The target is a Fido domain-containing protein from Coriobacteriia, possibly just one domain of it.

Target sequence: MMAATRQSARPFPPLMLDDASSLEAMAGAVMRLHNTLLTIGRCYTTDAAGDRAMLELGRIESVLAGAFCTIYGQSPAYRFTDIFDQVVYVAKHMVKDHIFEDGNKRTSLVFALSVLRFASTPVVLSDSPEPKDNQYYAWIQDLVARRRTLDDLANELRCHCIVSSDDASHV

Starting nanobody, numbered sequentially along the chain: QVQLVESGGGLVQPRGSLRLSCAASGFPLFFLDVSWYRQAPGKEREMVSTIIWLNGSTNYSDSVKGRFTISRDNAKNTVYLHMNSLKPEDTAVYYCNARGLRDNPWGQGTQVTVSS

Co-folded model of the target and the binder:
């Protein structure tokens, strides 16, 4: 079908980064996101941007390369059904490759959602102050605890995707 | 490599308005922190406004708060500076800068002149 002909012909195709400078820039975006979330969360371990960045950037670049680069001749379009499968992969590996519990989960989730927003496939889930009613919280907790399959988690994102022609969402 | 091009400067009357543009090529500005700076003759370059990539959090220098608004258009890969209630003190060359890259590029600048 469309997946057998061209990568760009499928709905919601995976993203691809073509060069090392784009990969490095994306890893920097993850680091800045994490620092921002630590500040909003009133974390006292917040440092200037780039502190300890060398080691963290290397780990992040490895995860991002697995998601967005061609690996042994296989593009993201070959390895992922769509961008939703791709961001589940990113969130899974970002959580598992970092020791930070809550900061790491929140960073992984928000980055995955940001990739979807960038690709014009934003996902809107229920964002309740009560954790049991908060679908974002449940999604990342189920990922970490393996309570749902990766396919189920990707399907939840697909089911709540809001396709828009611009950033002015009227959900 | 990322390149930035500013535009939209010009001559404007006091209390007038302008919109500056910083268009980028080579990488999405969505994932970068973007700042506007300005430099008046004989003065050091100063920060005017910043937009943080995450949620579009914005910062403004005290001299422009309430008059200037920074915004982002992801489809055009462009960051704007909406300038209202312009004063002669706002006369400067305005530069955009993207941070989060190895080189953190600058644009070439666009002149804003506020005079009667």

All structures and binding effects here are computed rather than measured, and they could be mistaken.

The binder bearing I52->R and L54->M is predicted to stick to the target far less well than the starting design, the first incumbent. Both swaps are in CDR2. Binder I52 has no steady contact, while L54 rests against target L33 and T36 and makes a backbone hydrogen bond to R117. The mutant has no reliable pose, so the loss cannot be traced to either the new charge or the more flexible methionine.

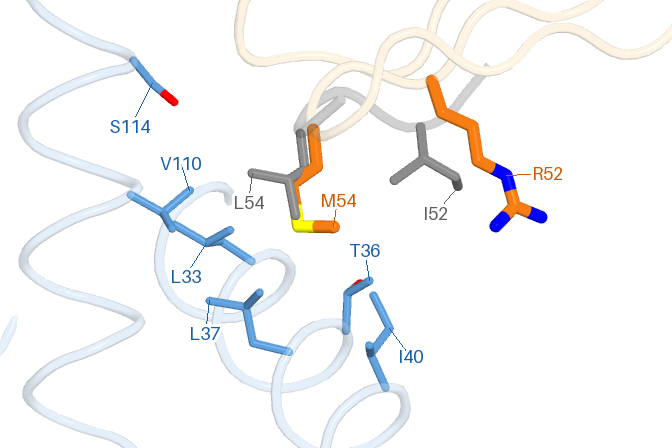
L54->M and I52->R near target L33, T36 and V110, with old side chains gray, new ones orange and target residues blue. In every panel, a dashed line is a polar contact in that particular model; the text counts only contacts that most of the models share.

As long as F31->H and R99->I are included, the binder is expected to underperform the incumbent badly. In CDR1, F31 lies against target M26, A29 and F118, with a backbone hydrogen bond to R32, whereas R99 in CDR3 only grazes target R32. No convincing complex forms. Histidine may be too polar for that greasy patch, though its effect is not isolated.

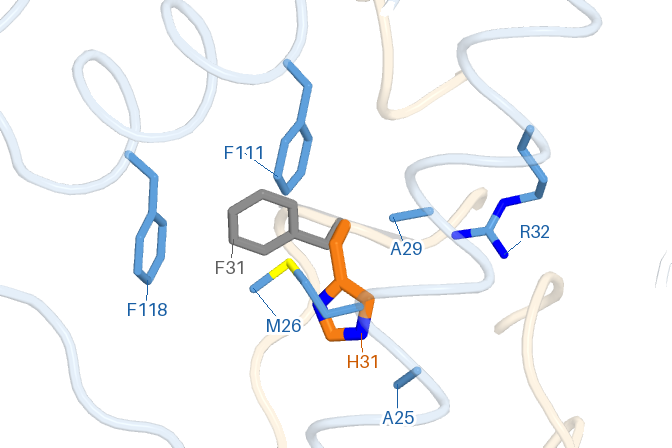
F31->H laid onto the incumbent's pose, among target M26, A29, F111 and F118.

For the mutant with D33->Q and I52->L, the modelled interface binds far worse. Binder D33 in CDR1 forms a salt bridge with target R32, which neutral glutamine cannot reproduce. That is a plausible reason why the mutant finds no settled pose, although the mild swap at 52 may contribute.

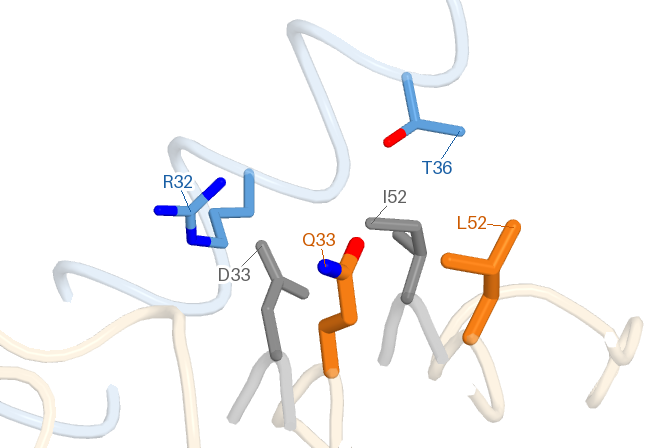
D33->Q and I52->L beside target R32 and T36.

Carrying I52->E and D103->T, the binder is predicted to hold the target much more weakly than the incumbent does. Neither I52 nor D103, in CDR3, touches the target steadily, yet the pose becomes uncertain. The contacts do not explain this result.

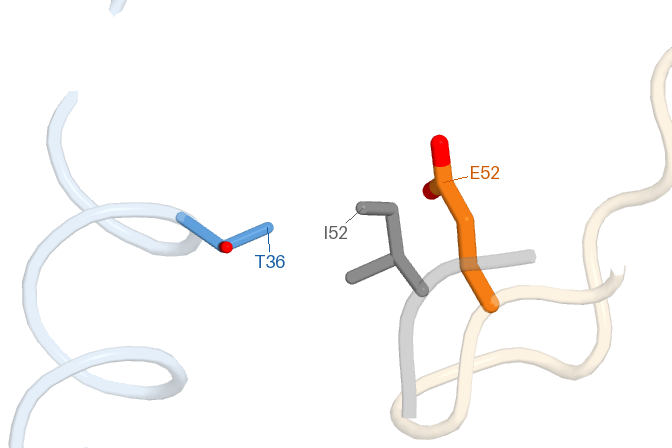
I52->E next to target T36.

With W53->R and R102->V in place, the binder is expected to fall far behind the incumbent. W53 in CDR2 covers target A29, L33 and S114, and R102 in CDR3 forms a salt bridge with target E24. The mutant has no dependable placement. It puts a positive charge on a mostly nonpolar surface and removes one from beside an acid, and either could be costly.

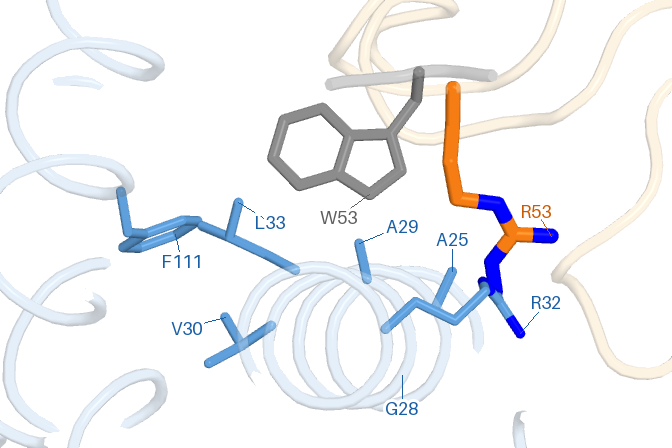
W53->R near target A29, R32, L33 and F111.

For the F31->Y and R102->Y mutant, computed binding is much poorer, and no clear pose emerges. Tyrosine keeps the ring at binder position 31 but adds a hydroxyl, which may sit badly among target M26, A29 and F118. The other tyrosine cannot form the salt bridge to target E24, so the blame cannot be assigned.

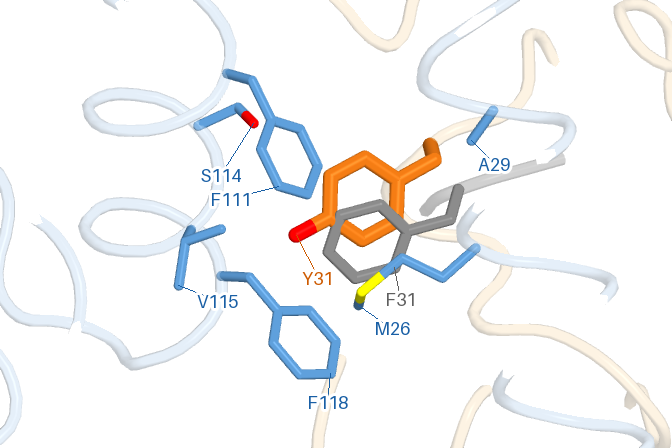
F31->Y among target M26, A29, F111, V115 and F118.

The binder bearing F27->L and D33->R is predicted to stick far less well than the incumbent. F27 in CDR1 leans on target S22, A25 and M26, and leucine offers a smaller nonpolar group there. Arginine at binder position 33 reverses the charge facing target R32. The mutant is not placed with any confidence, and repulsion between the arginines is a likely cause.

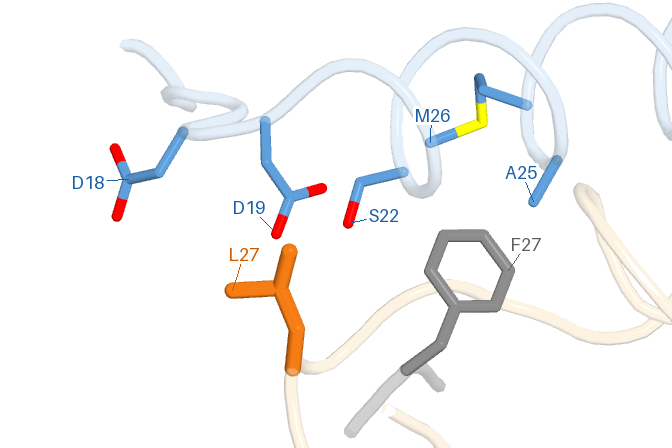
F27->L laid onto the incumbent's pose, near target S22, A25 and M26.

As long as P28->K and D33->E are present, the binder is expected to trail the incumbent. P28 in CDR1 touches target F118 and probably stiffens the loop, a role that a long, charged lysine is unlikely to fill. Glutamate keeps the charge facing target R32 but lengthens its reach. With no trustworthy pose, it is unclear whether the salt bridge survives.

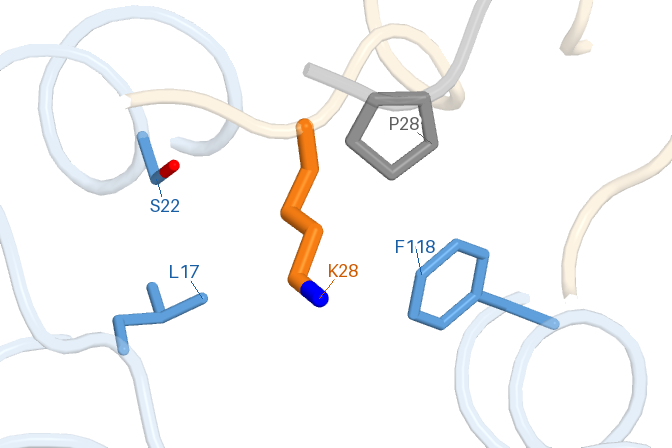
P28->K near target L17, S22 and F118.

For the mutant with F31->W and R99->K, the modelled interface binds better. Binder W31 keeps the contacts with target M26, A29 and F118 and the backbone bond to R32. It also reaches target L15, F111 and V115 and hydrogen bonds to S114. K99 only brushes target R32, as the arginine did, and binder L54 loses its backbone bond to target R117. Fuller coverage of the nonpolar patch may explain the gain, though neither swap is tested alone. Both carry forward in the new incumbent.

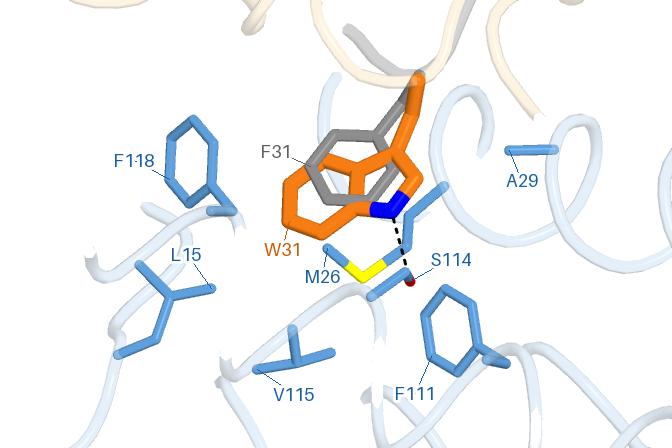
F31->W among target L15, M26, F111, S114, V115 and F118.

With F30->Y and W31->I, the binder is predicted to grip the target far more weakly than the incumbent does. F30 in CDR1 lies against target S114, R117 and F118, right beside the broad footprint of W31. The mutant yields no credible pose. Isoleucine is nonpolar but probably too small to replace the ring, and the added hydroxyl at 30 may also matter.

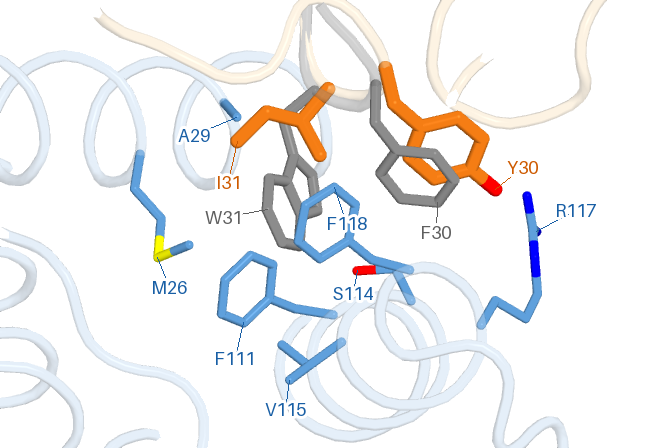
W31->I and F30->Y laid onto the incumbent's pose, near target M26, F111, R117 and F118.

Once D33->Y and R102->K are included, the binder is expected to underperform the incumbent by a wide margin, with no well-defined pose. In this incumbent R102 makes only glancing contact with target E24, and lysine preserves its charge. The likelier cause is therefore the loss of the salt bridge between binder D33 and target R32.

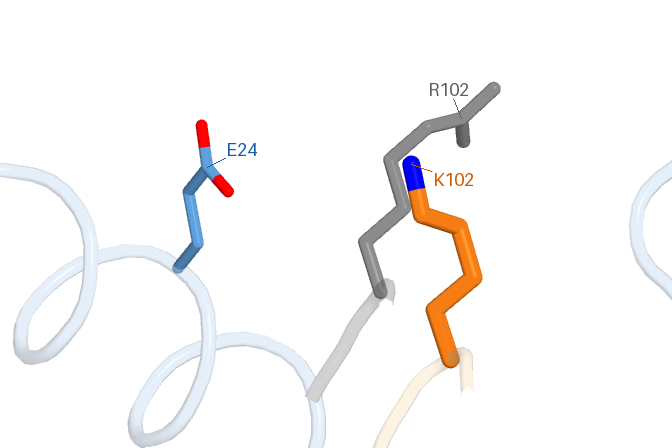
R102->K beside target E24.

For the F27->H and F30->D mutant, predicted binding is far worse. One phenylalanine rests on target S22, A25 and M26, the other on S114, R117 and F118, and without them the binder does not settle. Aspartate could in principle pair with target R117, but it presumably makes a poor neighbor for the ring of F118.

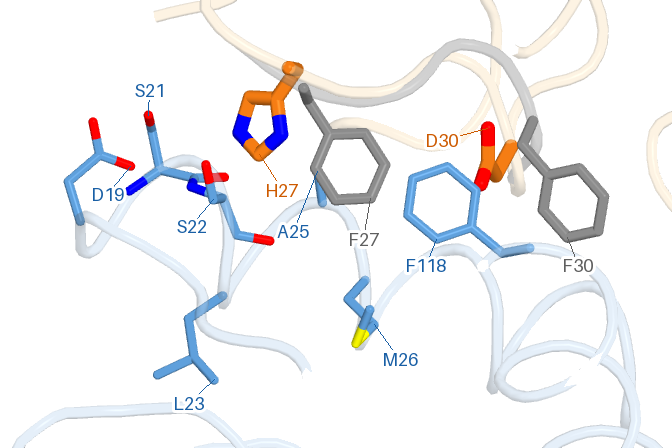
F27->H and F30->D laid onto the incumbent's pose, near target S22, A25, M26 and F118.

The binder bearing F27->L and L54->I is predicted to stick better than the incumbent, and its pose shifts. Binder L27 touches target S21 in place of S22, A25 and M26. I54 keeps target L33, trades T36 for V110 and restores the backbone bond to R117. Binder W31 gains packing on target A25 and S114 but loses its hydrogen bond to S114, while F30 leaves S114 and L101 in CDR3 picks up target E24.

The gain may come from this overall reseating. Since F27->L is tolerated here, D33->R looks more responsible for their earlier joint loss. Both new swaps join the incumbent.

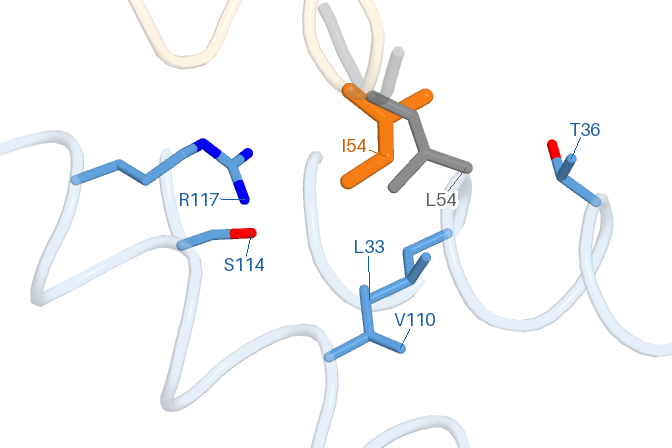
L54->I among target L33, T36, V110, S114 and R117.

As long as W31->Y and L32->M are included, the binder is expected to lag far behind the incumbent. Binder W31 spans target A25, M26, A29, F111, S114, V115 and F118, and its CDR1 neighbor L32 touches target A25. No reliable complex results. Tyrosine at 31 again accompanies a large loss, suggesting that its hydroxyl is unwelcome, though again another swap comes with it.

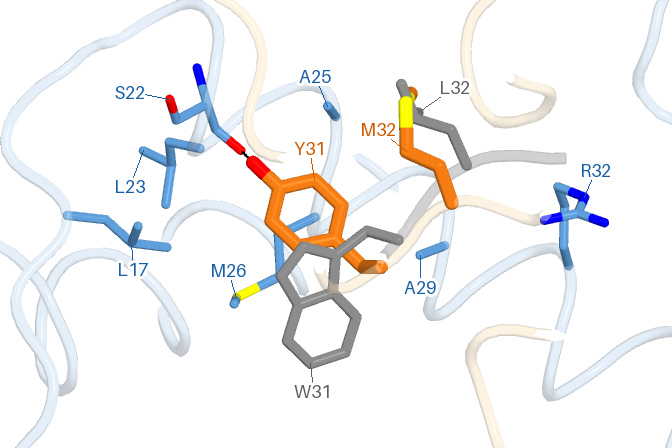
W31->Y and L32->M near target A25, M26, A29 and R32.

For the mutant with F30->H and K99->R, the modelled interface binds worse, although it keeps a pose. Binder H30 retains target F118 but loses R117, and R99 skims target R32 just as lysine does. Elsewhere, binder W53 gains target F111 and W31 loses S114. The smaller, more polar ring at 30 seems the likelier cause, since contact at 99 hardly changes.

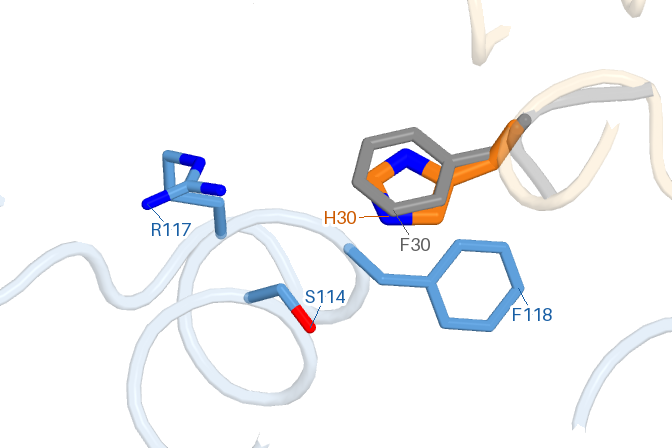
F30->H beside target S114, R117 and F118.

Bearing L27->T and W31->F, the binder is predicted to hold the target better than the incumbent does. Binder T27 stays on target S21 and adds a hydrogen bond to S22, a natural match for a small hydroxyl side chain. F31 gives up target S114 and V115 but keeps A25, M26, A29, F111, F118 and the backbone bond to R32. Binder F30 regains target S114, and W53 reaches F111. The new bond and the neighboring rings may more than offset the smaller ring at 31, though the swaps are not separated. Both are kept.

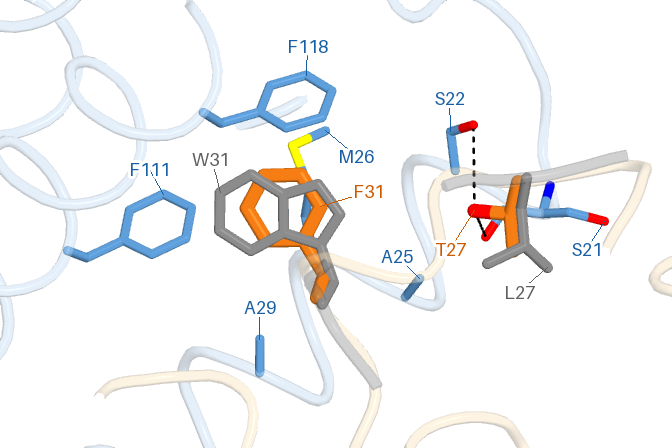
W31->F and L27->T near target S21, S22, M26, F111 and F118.

This mutant is the best design overall, with a confidently modelled interface and far better predicted binding than the start. Its net changes are F27->T, L54->I and R99->K, with position 31 back at phenylalanine.

Final sequence: QVQLVESGGGLVQPRGSLRLSCAASGTPLFFLDVSWYRQAPGKEREMVSTIIWINGSTNYSDSVKGRFTISRDNAKNTVYLHMNSLKPEDTAVYYCNAKGLRDNPWGQGTQVTVSS

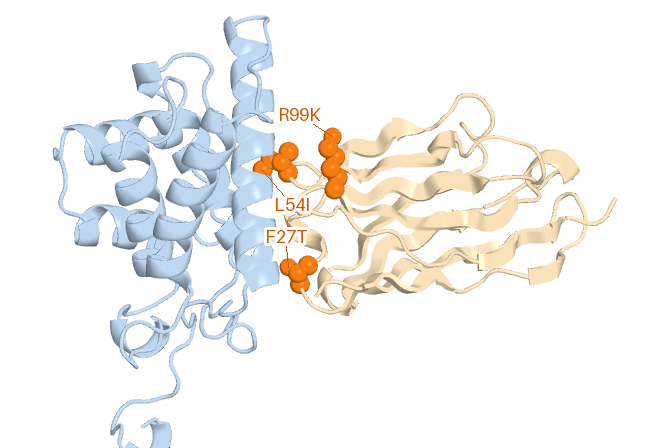
The whole final complex, with the target pale blue, the binder pale orange and side chains that differ from the start as orange spheres.

The predictions favor a binder that covers this target's mostly helical, nonpolar face with aromatic rings from CDR1 and CDR2. Binder position 31 is central and takes phenylalanine or tryptophan against target A25, M26, A29, F111 and F118. Binder F30 and P28 flank it on target F118, while W53 covers target A29, L33, F111 and S114. Isoleucine at 54 suits target L33 and V110, with its backbone bonded to R117.

Around that core, the predictions favor aspartate at binder position 33 to pair with target R32, and threonine at 27 beside target S21 and S22. Binder L32 and L101 rest on target A25, and R102 ends with a backbone hydrogen bond to target E24. Position 99 makes little contact, and both lysine and arginine occur there in well-posed designs.

The swaps to avoid are histidine, tyrosine or isoleucine at binder position 31, more polar residues at 30, and new charges at 28 or 53. Every mutant that replaces D33, I52 or R102 also has weaker predicted binding, even though I52 has no steady contact with the target. Because all swaps come in pairs, these preferences are inferences from patterns across mutants.